# Fitting a nanobody to GTP cyclohydrolase 1

How do you cover an oily surface without stranding the polar groups around it? This site on GTP cyclohydrolase 1 mixes aromatic and aliphatic side chains with charged residues and exposed backbone, all of which a binder must accommodate as it displaces water.

Target: MPSSSQTGPINSGSLFWPASNTASQPPGSGTLKRLESTPKEHAERMQKLEGAARTILECIGEDPDREGLLNTPKRYAEAMLFLSEGYGANVPDILTGATFKEKYDNLVIVKDIDIFSLCEHHMLPFTGKVHIGYIPREHVIGLSKLTRLAEVFSRRLQIQERLTSQIATAISDLLGAYGVGVVMECSHLCMEMRGVQKVGSVTTTICMLGSMRSDAAREEFLTLLNRR

Starting nanobody: DVQLVESGGGLVQAGGSLRLSCAASGFKFEGYPMYWGRQAPGKGREWVSGIRPLGDETAYASSVKGRFTISRDNAKNTLYLQMNNLKPEDTALYYCARRDIYLVNPPVYWGQGTQVTVSS

Folding the sequences together gives this model.
Amino acid sequence: MPSSSQTGPINSGSLFWPASNTASQPPGSGTLKRLESTPKEHAERMQKLEGAARTILECIGEDPDREGLLNTPKRYAEAMLFLSEGYGANVPDILTGATFKEKYDNLVIVKDIDIFSLCEHHMLPFTGKVHIGYIPREHVIGLSKLTRLAEVFSRRLQIQERLTSQIATAISDLLGAYGVGVVMECSHLCMEMRGVQKVGSVTTTICMLGSMRSDAAREEFLTLLNRR
Amino acid sequence: DVQLVESGGGLVQAGGSLRLSCAASGFKFEGYPMYWGRQAPGKGREWVSGIRPLGDETAYASSVKGRFTISRDNAKNTLYLQMNNLKPEDTALYYCARRDIYLVNPPVYWGQGTQVTVSS
């Protein structure tokens, strides 16, 4: 009995629908408001964030009017908006003009992509490397756009497990890859600074989709990641 | 504004065929996976089929596998469901859906649905 759905990658993650009785829901309102902001609305967002930063300084016991802190609320607001700019990105648009039709079906690996993100639990940084492998079906992607795709997801409040899977799923769906593997290795300052985790400890997360879930493809990918 | 408008439903005899369409607007259609679902009278919503943004992979509920085919035409911003060998138990309101898989706890966008009624 022929079945086209059983000959492709098993479980891309995006094909299945969790059980739901919910009615139509609007998109996440904060993201949409940020994308559609007028210059006036953006200025209001900056003012609110500066005020919040000043309040933080007061509450931790500082003098926000001392010379060293006069510009800190503004610098903090600017940094926070930069570190969260991934909410404003249209993910499918990142690939516009950056994919090429090629009949290359061997593993493509990009390793040592730097990532910097904020842990959603404490809004403190985690940072490290992400390694991406994919087996193209009909499309390959330029390295700079692959890096930018990872960056967009990392410039959000995150947990490492979700960041790893979001990158893998986006590559799989937008390139139509036969398989995708993502390996991420990060240090978490929110744990190290609080003395909960040893300084220099590395947390590794892995997401394998489609043909990369097979033992042979997984082993090839992981072996190549360990080469000098 | 995201809009999804289904059409192509109707009354059909058991064993017959119908082709449903879903016209999409207000977003980059080719960037999102798309879905068909259905709701029979007195029952909850049931996932029927899903398709990846490029149309290269599909999945089906076991109750329709082999009889239904999901497809998409990204140039026309249209999602399709070809339904063959229809049975009375396929009678339902059929709707298309978009999930924004690029967000945490993604909202779901539903069409209004098109009625399919299969007589014995």

All structures and binding effects here are model predictions, and experiments might show otherwise. Numbering runs sequentially along each chain, not by an antibody scheme, and residues belong to the binder unless marked as the target's. Each mutant is built on the current lead, initially the starting nanobody.

## I101→S

Imagine changing only I101→S: how would affinity compare? It is predicted to be lower. In CDR3, I101 only grazes target S14, T169 and D173, yet the serine mutant has no reliable pose. Such light contacts do not explain the drop.

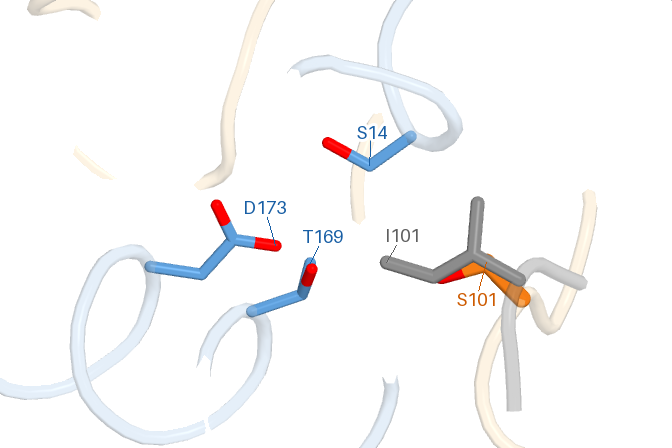
I101→S, with the old side chain in gray, the new in orange, and target S14, T169 and D173 in blue. In every panel, a dashed line is a polar contact in that particular model; the description keeps to bonds found in a majority of the models.

## G31→A/P33→S/P107→T

Is this mutant better, worse or equivalent? It is modelled as a far worse binder. In CDR1, G31 brushes target P92 and L174, and P33 brushes target S14, while CDR3's P107 rests on target P27. Replacing a glycine and two prolines may alter loop shape, but no dependable pose emerges to check.

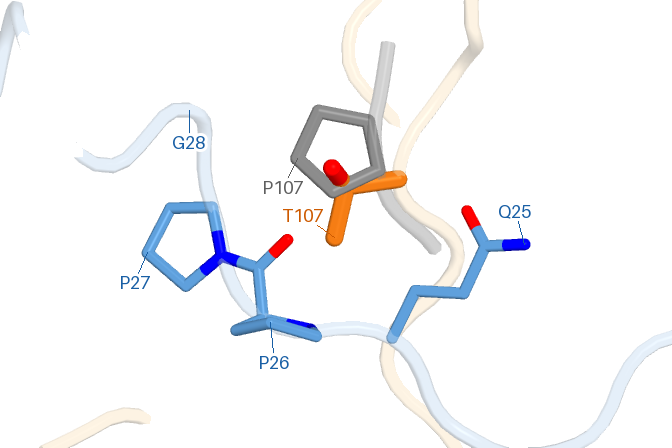
P107→T laid onto the earlier pose, beside target Q25, P26, P27 and G28.

## E57→Q/V104→Y/P107→W

What's the verdict on this trio? Predicted binding is much weaker. In the lead, E57 in CDR2 lies against target P9, V104 against target R162, and P107 against target P27. Two large rings may be hard to fit in CDR3, though the mutant's placement is uncertain.

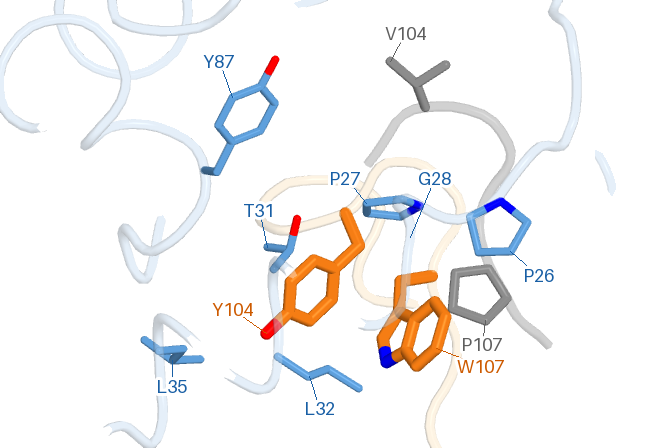
P107→W and V104→Y with target P27, T31, L32, L35 and Y87.

## G31→W/R52→K/E57→W

True or false: these mutations boost affinity? False; computed affinity falls sharply, with no trustworthy pose. CDR2's R52 hydrogen-bonds to target S172 and the backbone of target A177, a network lysine may struggle to reproduce. The bulky tryptophans could equally be responsible.

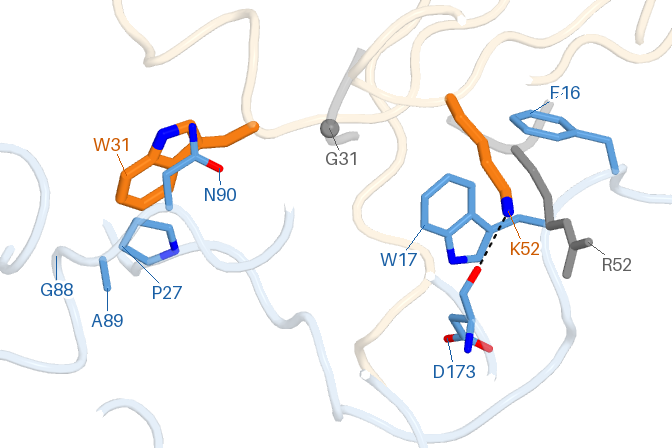
R52→K and G31→W with target F16, W17, N90 and D173.

## Y35→F/I51→L/L54→I

Are these conservative swaps beneficial? No, they are predicted to be highly detrimental, and the pose is unresolved. Phenylalanine lacks the hydroxyl of Y35, which hydrogen-bonds to the backbone of target S14. The other swaps move side-chain branches near target L15 and L175, so the hydroxyl is only one suspect.

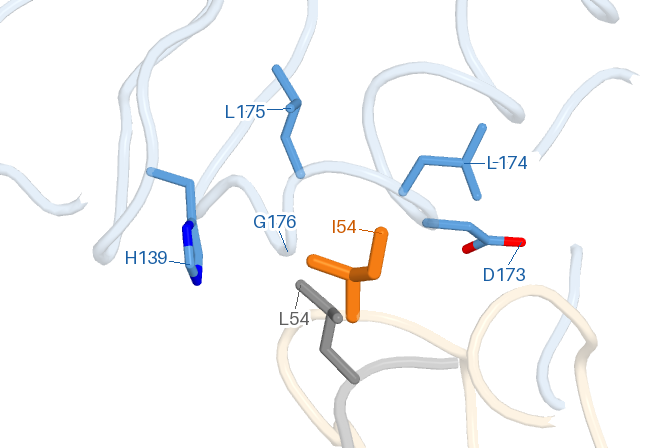
L54→I laid onto the earlier pose, near target H139, L174 and L175.

## G31→L/Y35→H/V108→K

How does this set affect the bound state? The modelled complex is strongly destabilised. Y35 and V108 both lean on target W17, and a smaller polar ring and a charged lysine may suit that indole poorly. Without a credible pose, crowding by L31 remains possible too.

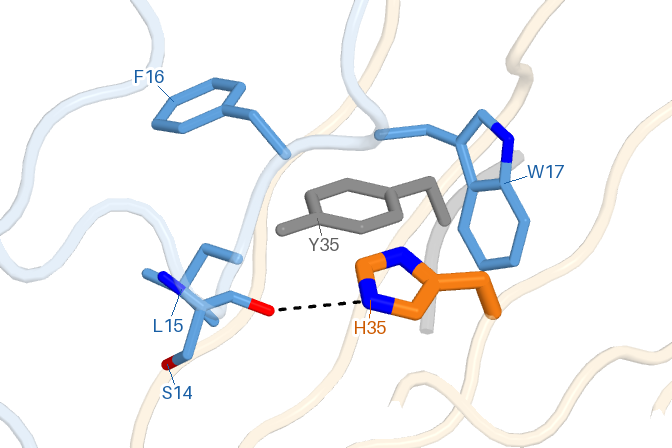
Y35→H beside target S14, L15, F16 and W17.

## V104→P

Suppose the only difference is V104→P: where does affinity go? Predicted affinity rises, and this mutant becomes the current lead. Valine lies against target R162, whereas proline meets target Y87. Its ring suits an aromatic partner and may also steady CDR3. Elsewhere, Y32 gains a hydrogen bond to target N90, while K28 loses one to target T96.

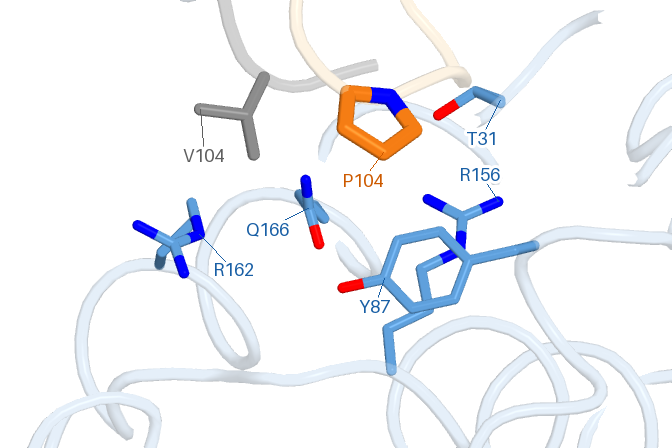
V104→P with target Y87, R156 and R162.

## P104→D

Does aspartate here make a better, worse or equivalent binder? A worse one, by prediction. D104 forms a salt bridge with target R156 and a hydrogen bond to target Q166, but the packing against target Y87 goes, as does Y102's against target F153. The new polar bonds apparently cannot repay those losses.

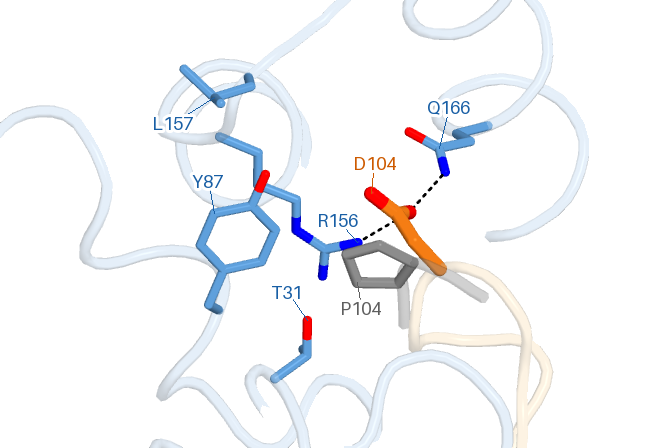
P104→D with target Y87, R156 and Q166.

## G50→T

What's the verdict on G50→T? Computed binding is about the same, so the lead keeps glycine. Either residue only skims target L15 from CDR2. Some contacts disappear elsewhere, including Y32's hydrogen bond to target N90, without evident cost.

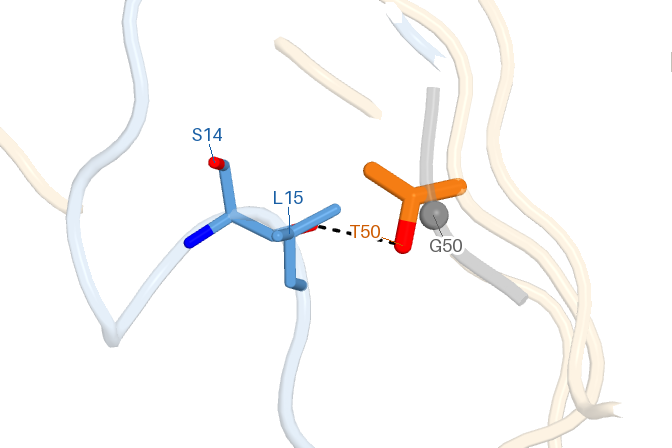
G50→T beside target S14 and L15.

## K28→T/L54→F/P104→V

True or false: this combination raises affinity? False; expected affinity drops steeply, and no pose is convincing. It removes the proline that meets target Y87, while altering residues that touch target T96 and L175. Undoing V104→P probably contributes, but the other mutations may add to the damage.

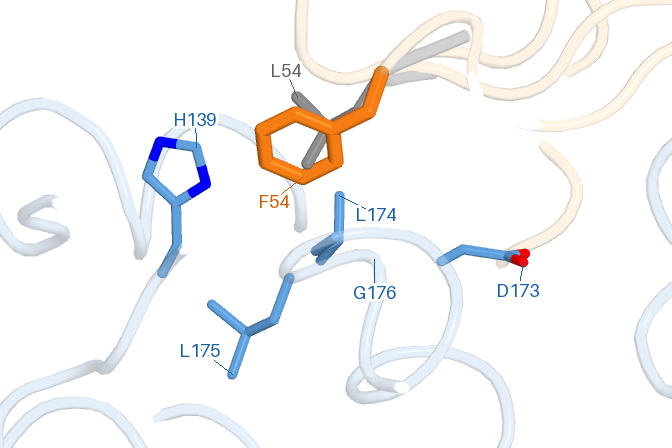
L54→F near target H139, L174 and L175.

## P33→F/A59→K/V108→I

Can these mutations be called beneficial? Yes, the predicted gain is large, and all three pass into the current lead. Where P33 merely brushes target S14, F33 presses against target F16 and D173. CDR2's K59 lies along target F16 and W17, where alanine meets target L15 and F16. I108 gives up valine's contact with target W17 and only grazes target S24 and P27.

The pose shifts, moving Y35's hydrogen bond from the backbone of target S14 to that of target F16. A phenyl ring and lysine's long hydrocarbon stem plausibly cover the target's aromatics better, though no single mutation can take the credit.

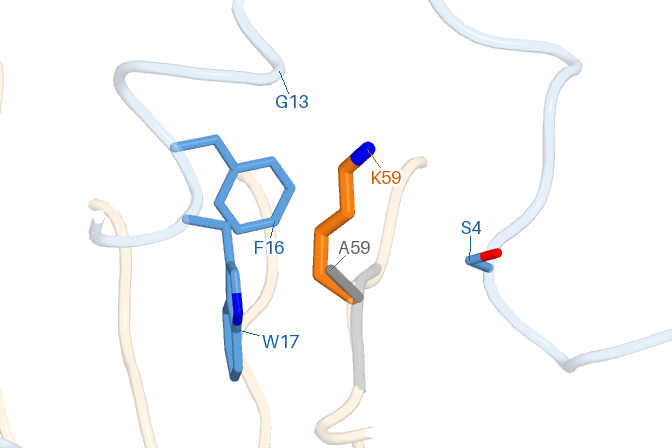
A59→K with the old binder laid onto the new pose, beside target F16 and W17.

## Y35→W

What does Y35→W do to the bound state? It greatly destabilises the modelled complex. Tryptophan spreads across target S14 through W17 and hydrogen-bonds to the backbone of target S14 instead of F16. Meanwhile F33 loses target F16, and framework R45 and W47 lose contacts with target A23. The larger ring seems to fit at its neighbours' expense.

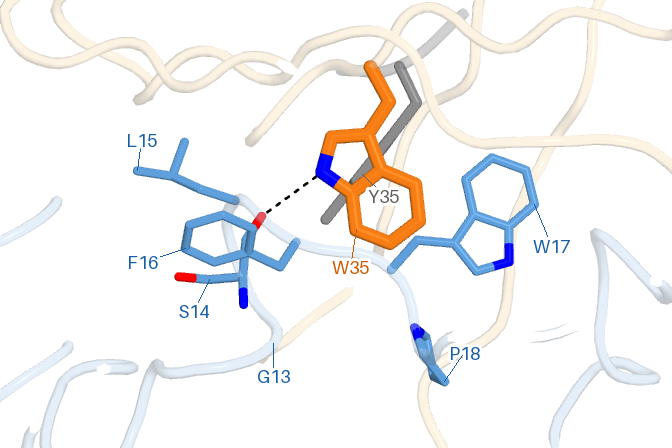
Y35→W with target S14, L15, F16 and W17.

## L54→F/K59→A/I101→R

Picture the lead with these three changes: how does affinity compare? It is predicted to be far lower. F54 settles against target H139, L174 and L175, and R101 trades isoleucine's packing against target L15 for a salt bridge with target D173. But the pose shifts, and positions 33, 35 and 59 all lose their hold on target F16, which may outweigh those gains.

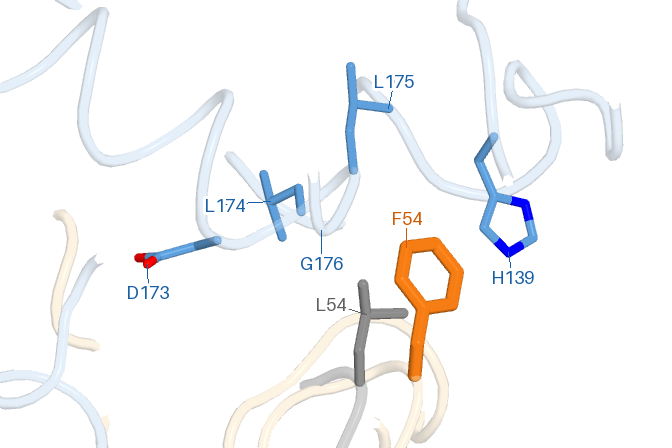
L54→F with target H139, D173, L174 and L175.

## L54→F/K59→A/R99→Y

Better, worse or equivalent? The computed binder is far worse. F54 again reaches target H139, and A59 still touches target F16 and W17. In CDR3, Y99 keeps arginine's contact with target P18 but lacks its hydrogen bonds to the backbone of target L15 and F16. That is a plausible cost, though it is not tested alone.

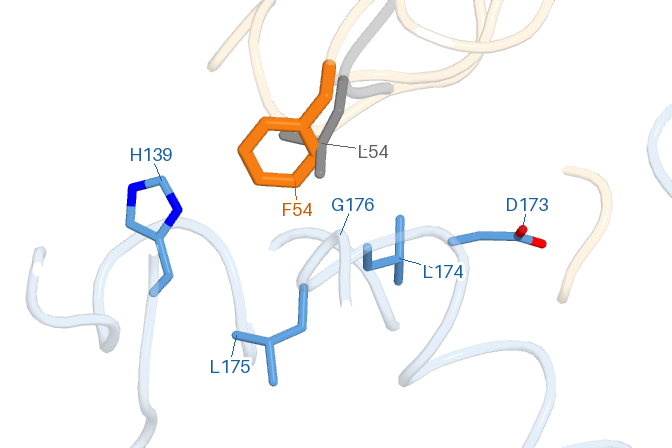
L54→F beside target H139, L174, L175 and G176.

## E30→K/F33→P/K59→A

What's the binding verdict here? Strongly unfavorable, in the prediction. K30 loses glutamate's contact with target T96. As the pose shifts, the restored P33 and A59 meet target S14 and L15 instead of target F16. With I108 still present, the result hints that F33, K59 or both matter, although the charge reversal clouds the comparison.

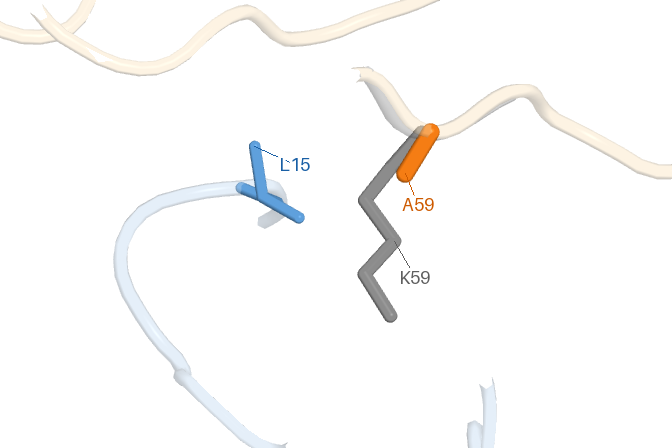
K59→A with the old binder laid onto the new pose, near target L15.

## P106→V

True or false: P106→V boosts affinity? False; predicted affinity goes down. P106 has no consistent target partner, and valine only brushes target P27. Yet the pose moves, costing F33 its packing and Y35 its hydrogen bond with target F16. This proline may work indirectly, by shaping CDR3.

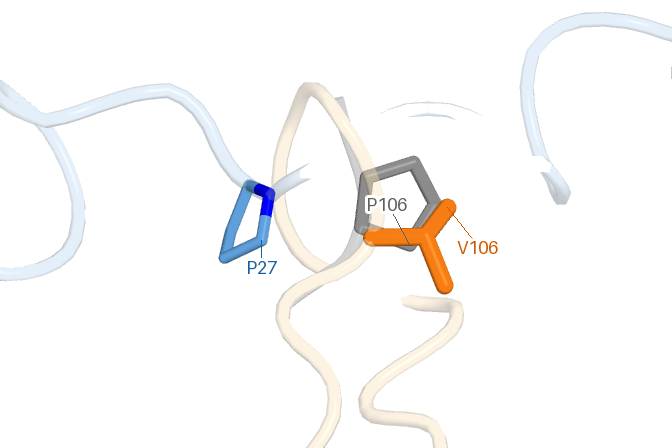
P106→V beside target P27.

## D56→Y

Does D56→Y help engage the target? No, it is modelled as detrimental. This CDR2 aspartate forms a salt bridge with target R137. Tyrosine instead rests against target R137 and G176 and hydrogen-bonds to target E138, apparently a poor exchange for the charge pair.

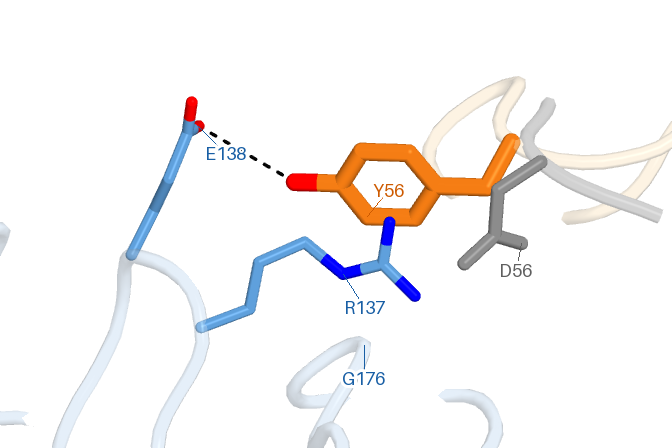
D56→Y with target R137, E138 and G176.

## What this target wants

The best design carries P33→F/A59→K/V104→P/V108→I and is predicted to bind far better than the start, with a confidently modelled interface.

Final nanobody: DVQLVESGGGLVQAGGSLRLSCAASGFKFEGYFMYWGRQAPGKGREWVSGIRPLGDETKYASSVKGRFTISRDNAKNTLYLQMNNLKPEDTALYYCARRDIYLPNPPIYWGQGTQVTVSS

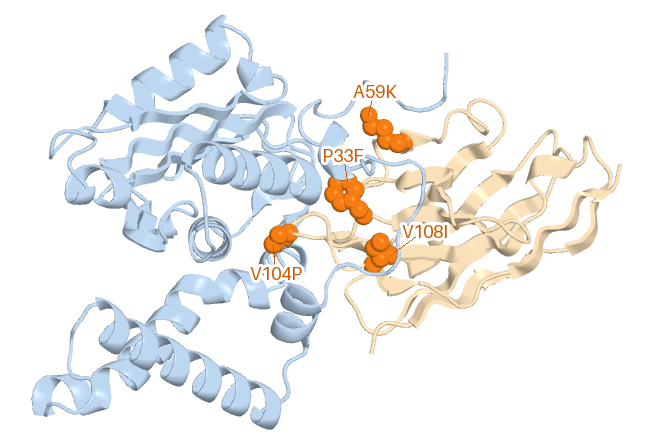
The final complex, with the target in pale blue, the binder in pale orange and the changed side chains as orange spheres.

The predictions favor covering target F16 and W17 with rings and long side chains, here F33, K59 and framework W47, while Y35 and R99 hydrogen-bond to the nearby target backbone. In CDR3, they favor proline at 104, against target Y87, and at 106. The aromatic Y102 and aliphatic L103 also supply hydrophobic packing, although neither is varied. In CDR2, the preferred model pairs acidic D56 with target R137 and basic R52 with target D173.

The predictions disfavor tryptophan at 35, tyrosine at 56, serine at 101, aspartate at 104 and valine at 106. Phenylalanine at 54 fares badly too, though only ever alongside other mutations. More broadly, they warn against gaining a local contact at the cost of the hold on target F16.